# Fitting a nanobody to ribosomal protein L22

The target is 60S ribosomal protein L22 from the TACK group.

Target sequence: MTELKVDISELKSEGEDLIKELVEFLKEKTNAEIDRATDAVIVKSEESAVPKKHLKVLLKKFLHKTELKDYFRVIGGKEDSLVVKERKLAEE

Starting nanobody, numbered sequentially rather than by an antibody scheme: DVQLVESGGGLVQPGGSLRLSCAASGDAAEAGLMGWYRQAPGKQRELVATIRRSGNTDYADSVKGRFTISRDNAKNTVYLQMNSLRPEDTAVYYCNALRWRAGFGIVDYWGQGTLVTVSS

The two are predicted to dock like this:
């Protein structure tokens, strides 16, 4: 059993309905056990079933589907984690 | 119905200060992103500053160091403290809120605008 952590501490400010949609999206796409913590979504899978790189692609697809890609981006965190991070908007 | 109400505009001398307020209600109060835009006569509306519900802020280069945006999430109110005002800051200032809604995607809300005039 491996665990990948998605830090949603910034994304959740868009509301709980969005986080619920993220959880359902990941369940559909990965067939993994998905747990919600206060500031994270935890993807639990059998060995090698959900690689970190694949999860990053799925998170980017989710942001595109929900029209949020211009407002958030996905970056790598600590080992075995990803962060959905707010974009800076007042740039040229 | 109006979901964003601006206040605090007025006439001020160069070098002066003003504080704008934007009170959000209804769906706009649920926005994760709020900000101020401004439009001078004959010009396009431009971004001034934004603030997220997280507290993260961004500023246009032209106002950085002079303007401060802040947010009181309990009151659903966003403020723009404008210091060291210049004649080129003269514009109508609009409050904006962006909310993501299930089934609708991103929904924009705009206030009516409040006039700021910086003149001798």
């Amino acid at each position: 059993m491996t665990e990948l952590k998605v830090d949603i501490s910034e994304l959740k400010s868009e509301g709980e309905d969005l986080i619920k949609e993220l959880v359902e999206f990941l369940k559909e796409k990965t067939n993994a056990e998905i747990d919600r913590a206060t500031d994270a979504v935890i993807v639990k899978s059998e060995e090698s079933a959900v690689p970190k790189k694949h999860l990053k692609v799925l998170l980017k697809k989710f942001l595109h589907k929900t029209e949020l890609k211009d407002y958030f981006r996905v970056i790598g965190g600590k080992e075995d984690s990803l962060v959905v991070k707010e974009r800076k908007l007042a740039e040229e | 119905d109006v979901q964003l109400v601006e206040s605090g505009g007025g006439l001020v001398q160069p070098g002066g200060s003003l504080r704008l307020s934007c009170a959000a209600s209804g769906d706009a109060a649920e926005a994760g992103l709020m900000g101020w835009y401004r439009q001078a006569p004959g010009k396009q509306r431009e971004l001034v500053a934004t603030i997220r519900r997280s507290g993260n802020t961004d500023y246009a280069d032209s106002v950085k160091g002079r303007f401060t945006i802040s947010r009181d999430n309990a009151k659903n109110t966003v403020y723009l403290q404008m210091n060291s005002l210049r004649p080129e800051d003269t514009a109508v200032y609009y409050c904006n809120a962006l909310r993501w809604r299930a089934g609708f995607g991103i929904v924009d809300y705009w206030g009516q605008g409040t006039l700021v005039t910086v003149s001798s």

All structures and outcomes here come from computing and comparing models of the interface, and none is measured.

## The surface around target Y71

What happens if we make the change L98R in the binder's CDR3 loop?

Prediction: It is expected to hurt badly. Binder L98 rests against target Y71, and with arginine the calculation finds no reliable placement for the nanobody. The broad, charged tip may fit poorly beside that ring, but there are no dependable contacts to check. The starting design remains the parent, the best design so far, on which each candidate is built.

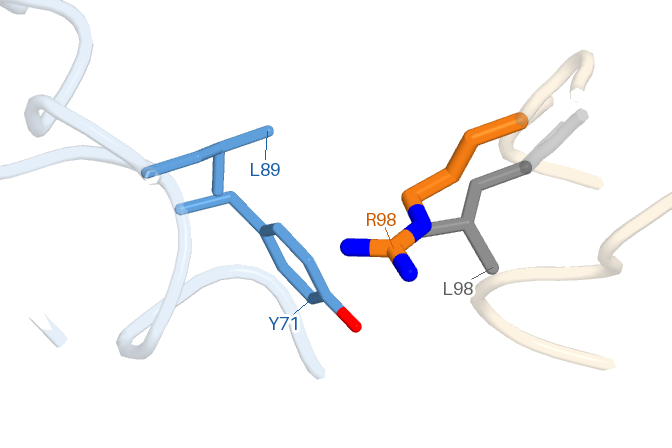
L98R near target Y71 and L89, with the old side chain gray, the new one orange and target residues blue. Here and below, any dashes link polar atoms that lie close in one sampled model; only those that persist from model to model count as bonds in the text.

How about L33W/D58G, one change in CDR1 and one in CDR2?

Prediction: The calculation strongly disfavors the pair. In the parent, L33 lies against target Y71 and L89, while D58 meets target K88 and A90 and hydrogen-bonds to the L89 backbone. The candidate yields no trustworthy complex. Tryptophan may crowd its site, and glycine has no side chain to make that bond, but we cannot divide the blame.

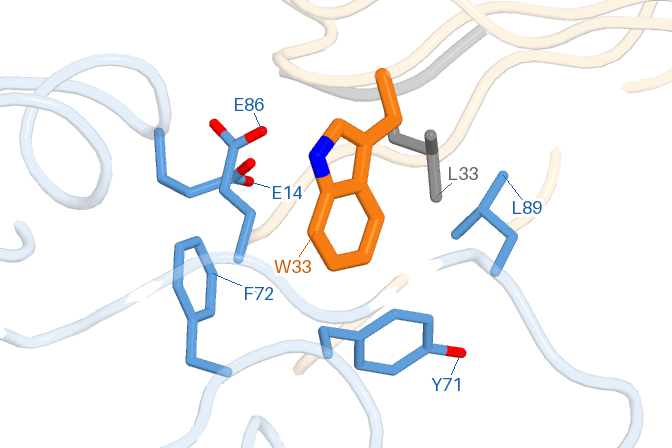
L33W among target E14, Y71, F72, E86 and L89.

Can lysine stand in for the CDR3 tryptophan, as W100K?

Prediction: This is expected to hurt a great deal. Binder W100 spreads across target D17, L18, E21, T66 and L68, and hydrogen-bonds to the T66 backbone. With lysine, the docking becomes uncertain. The nearby acids might seem to invite a positive charge, yet this patch probably needs the broad ring.

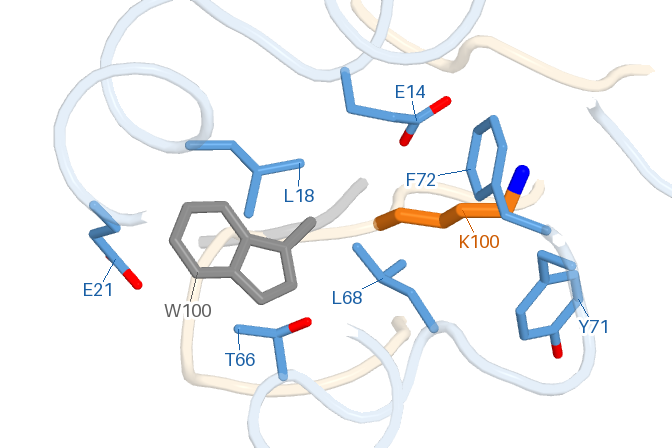
W100K with target residues including L18, E21, T66 and L68.

## The edges of the interface

What do you expect from T57E/A102S, in CDR2 and CDR3?

Prediction: The pair is favored by the calculation. Binder A102 only grazes target E21, whereas the serine hydroxyl hydrogen-bonds to it. Binder T57 has no consistent partner, and glutamate there just reaches the oppositely charged target K88. Either change could contribute, and both pass into the new parent.

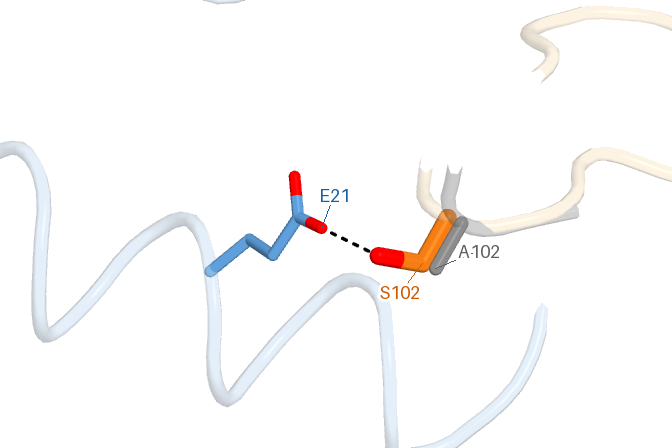
A102S beside target E21.

Suppose we enlarge small residues in CDR1 and CDR3 with G32R/S102H?

Prediction: Together they are heavily disfavored. In the parent, G32 brushes target S13 and E14, and S102 bonds to target E21. The candidate has no convincing arrangement on the target. Arginine may lack room, or histidine may fail to replace the serine's bond.

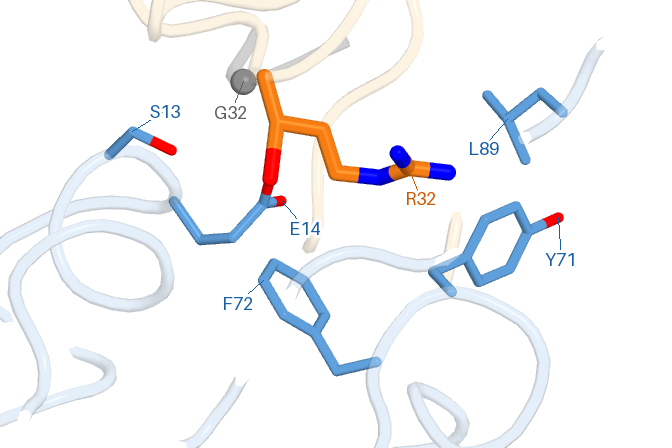
G32R near target S13, E14, Y71, F72 and L89.

Does Y59D, trading a CDR2 ring for an acid, matter?

Prediction: It is expected to hurt. Both residues make only glancing contact with target A90, so the contacts do not explain the result. One possibility is that another negative charge beside binder E57 and D58 unsettles the loop.

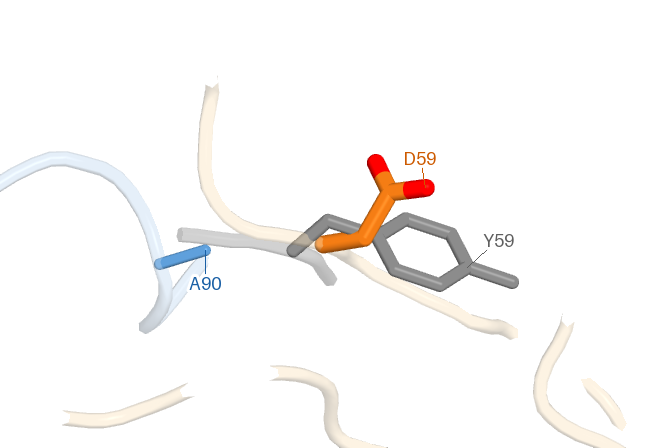
Y59D beside target A90.

## CDR3 along target E67 and Y71

What if a CDR3 glycine gains a small polar side chain, G105S?

Prediction: The calculation disfavors it sharply. Binder G105 skims target T66 and E67, but serine keeps no steady contact, and neighboring binder I106 loses its backbone hydrogen bond to E67. Glycine allows backbone shapes that other residues resist, and this loop may need one.

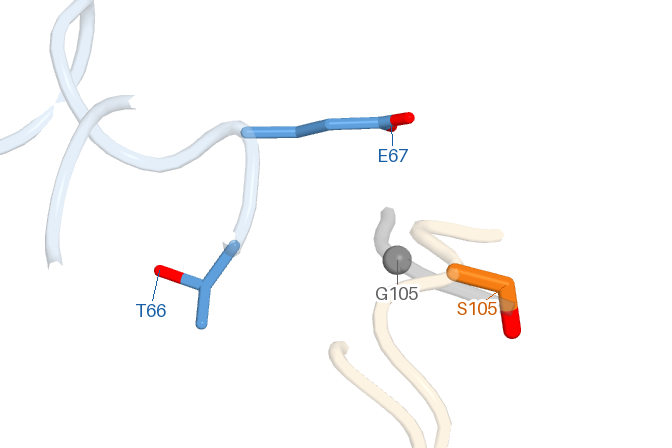
G105S with target T66 and E67.

And an acid in the same place, G105D?

Prediction: This too is expected to hurt greatly. Aspartate finds no lasting partner, and the bond from binder I106 to target E67 again disappears. Binder F104 now leans on target K65 and T66, suggesting a shifted loop. Repulsion from E67 may add to the cost, though neutral serine also fares badly.

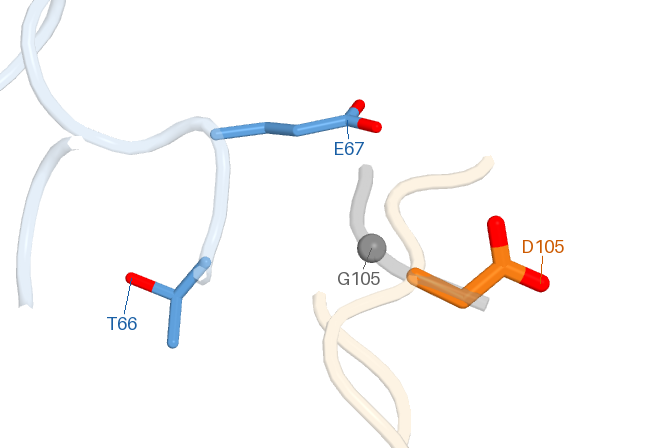
G105D with target T66 and E67.

Back at binder position 98, how does L98K fare?

Prediction: It is expected to help, and K98 joins the parent. Lysine lies against target Y71 as leucine does, while binder I106 loses both its packing and its backbone bond to target E67. These contacts do not explain the gain. Perhaps a slender chain fits where arginine's wider tip cannot, bringing positive charge toward an acidic surface, although arginine was tried on an earlier parent.

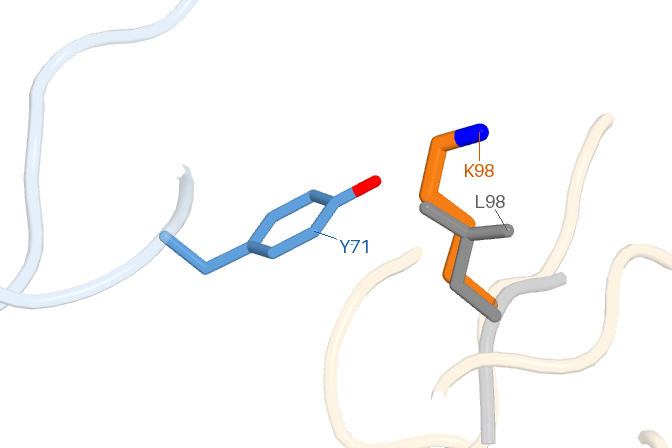
L98K beside target Y71.

With K98 in place, what does G105N do?

Prediction: It is strongly disfavored. Where glycine only skims target T66 and E67, asparagine presses against E67 and hydrogen-bonds to it, so added contact need not mean a better design. This parent already lacks the bond from binder I106 to E67, so its loss cannot explain every result here. A need for glycine's flexibility or small size would fit serine, aspartate and asparagine alike.

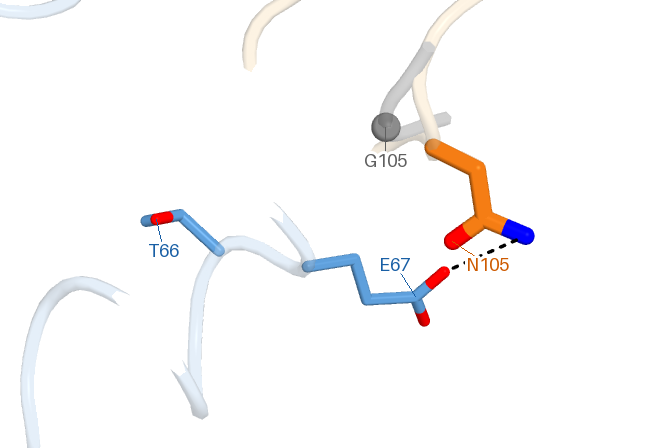
G105N with target T66 and E67.

## CDR1 and CDR2 near target S13, E86 and L89

Where does N56R/I106T, in CDR2 and CDR3, take us?

Prediction: The combination is expected to hurt severely. In the parent, N56 hydrogen-bonds to target E10 and E86, and I106 sits against target L68 and Y71. No credible complex emerges with the changes. Arginine may be too long despite its complementary charge, and threonine offers less nonpolar surface, but neither is tested alone.

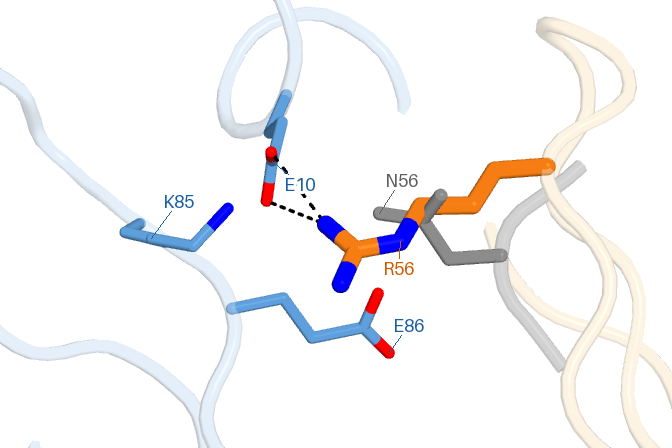
N56R near target E10, K85 and E86.

Is one positive residue as good as another in CDR2, with R53K?

Prediction: The change is expected to be about neutral, and the parent keeps R53. Arginine hydrogen-bonds to the backbone of target S13, a residue lysine scarcely reaches. That bond appears to contribute little.

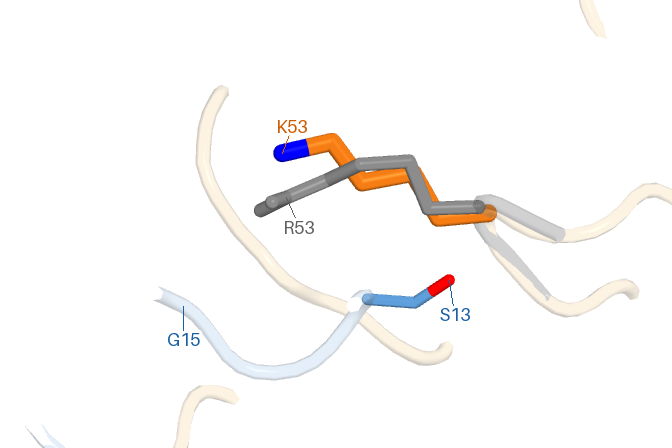
R53K near target S13 and G15.

What comes of moving a side-chain branch in CDR1, with L33I?

Prediction: The calculation favors it, and I33 is carried forward. Leucine touches target Y71 and L89. Isoleucine keeps the Y71 contact, while binder T50 now meets L89. The new shape may let neighboring residues settle more snugly while keeping the site nonpolar.

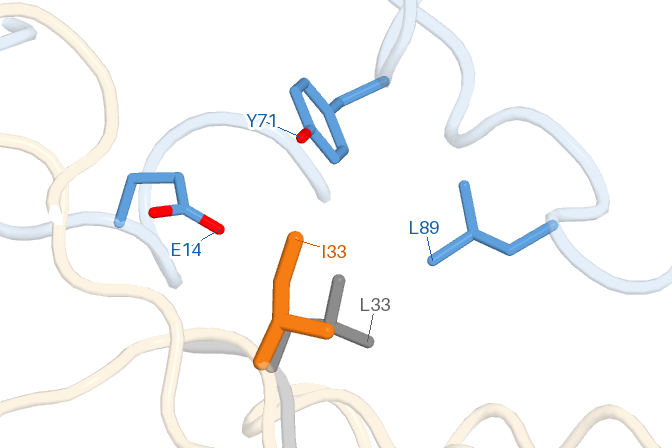
L33I with target E14, Y71 and L89.

How does CDR2 respond to N56S/D58Y?

Prediction: This candidate is disfavored by a wide margin. Binder S56 keeps the hydrogen bond to target E86 but loses the one to E10. Binder Y58 still touches target A90, but gives up aspartate's contact with K88 and its bonds to the L89 and A90 backbone. The thinner polar network probably matters, though either change could dominate.

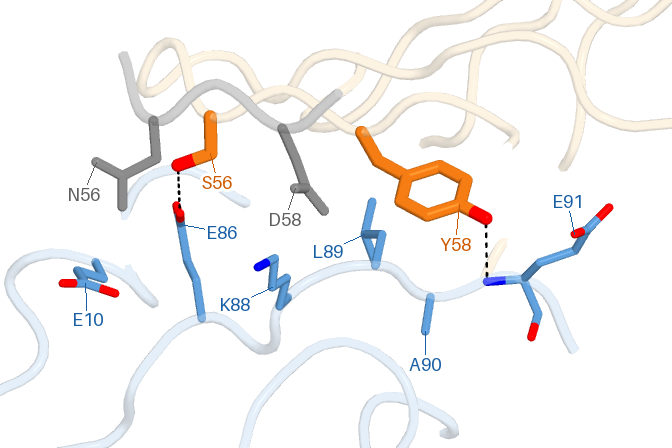
N56S/D58Y with target residues including E10, E86, K88, L89 and A90.

What about G32H on its own, in CDR1?

Prediction: It is expected to hurt substantially. Histidine presses on target S13 and E14, which glycine only brushes, and binder I33 gains contact with target L89. Meanwhile binder R53, S54 and N56 lose their hydrogen bonds to target S13, E86 and E10, respectively. Bulk in CDR1 seems to push CDR2 away from its partners, and crowding could also account for the earlier candidate containing G32R.

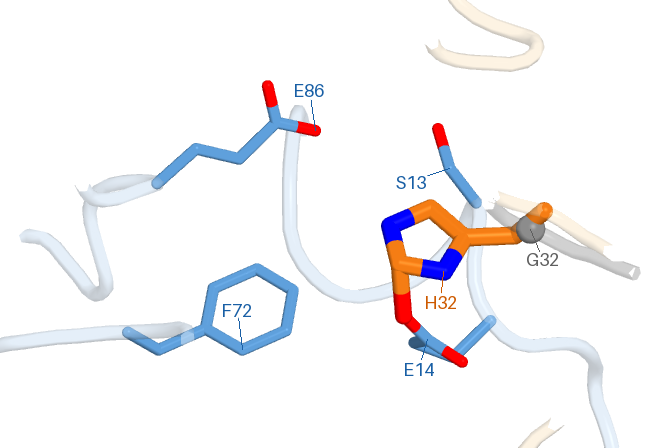
G32H among target S13, E14, F72 and E86.

## The aromatic residues of CDR3

What if a ring gives way to a flexible nonpolar chain, F104M?

Prediction: The calculation has no clear preference, so F104 stays. Either side chain makes only passing contact with target E67, suggesting that the ring does little at this interface.

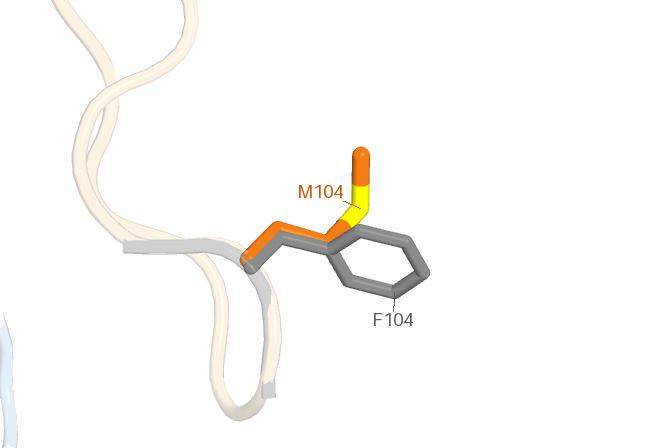
F104M, with no target residue near enough to be drawn.

How does W100K fare on the present parent?

Prediction: Again it is strongly disfavored. Binder W100 still covers target D17, L18, E21, T66 and L68 and bonds to the T66 backbone, and lysine again leaves the nanobody without a reliable placement. The gains elsewhere do not appear to make this ring dispensable.

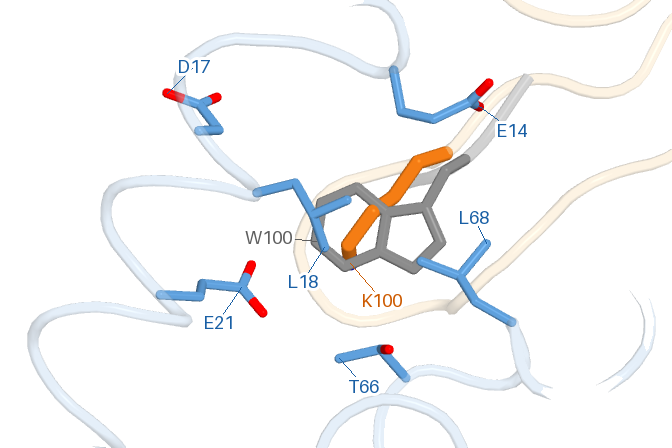
W100K with target E14, D17, L18, E21, T66 and L68.

## The interface as a whole

The best design carries L33I/T57E/L98K/A102S. The calculation strongly favors it over the start and models its interface with confidence.

Final sequence: DVQLVESGGGLVQPGGSLRLSCAASGDAAEAGIMGWYRQAPGKQRELVATIRRSGNEDYADSVKGRFTISRDNAKNTVYLQMNSLRPEDTAVYYCNAKRWRSGFGIVDYWGQGTLVTVSS

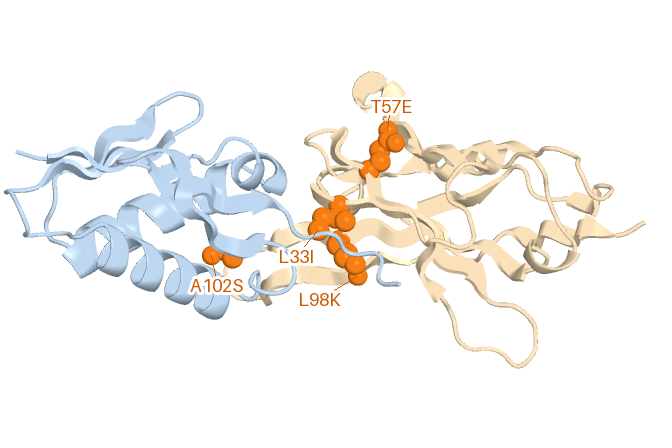
The final complex, with the target pale blue, the binder pale orange and side chains that differ from the start as orange spheres.

So what does this target want? The predictions favor tryptophan at binder position 100, spanning the patch around target L18, T66 and L68. Around target Y71 they favor aliphatic surfaces, supplied by binder I33, I106 and the stem of K98, while binder L47 and T50 cover target L89.

The modelled polar contacts come mainly from CDR2. Binder S54 and N56 bond to target E86, with N56 also reaching E10, and binder D58 holds the backbone of target L89 and A90. Binder R52, never varied, bonds to the backbone of target Y71 and R87. At the edges, binder E57 and S102 are favored as a pair, and positions 53 and 104 tolerate the similar residues tried.

The predictions favor keeping glycine at binder positions 32 and 105, even when a larger residue adds contacts. They argue against lysine at 100, arginine at 98 and aspartate at 59, and, on the evidence of paired changes only, against replacing N56, D58 or I106 or putting tryptophan at 33.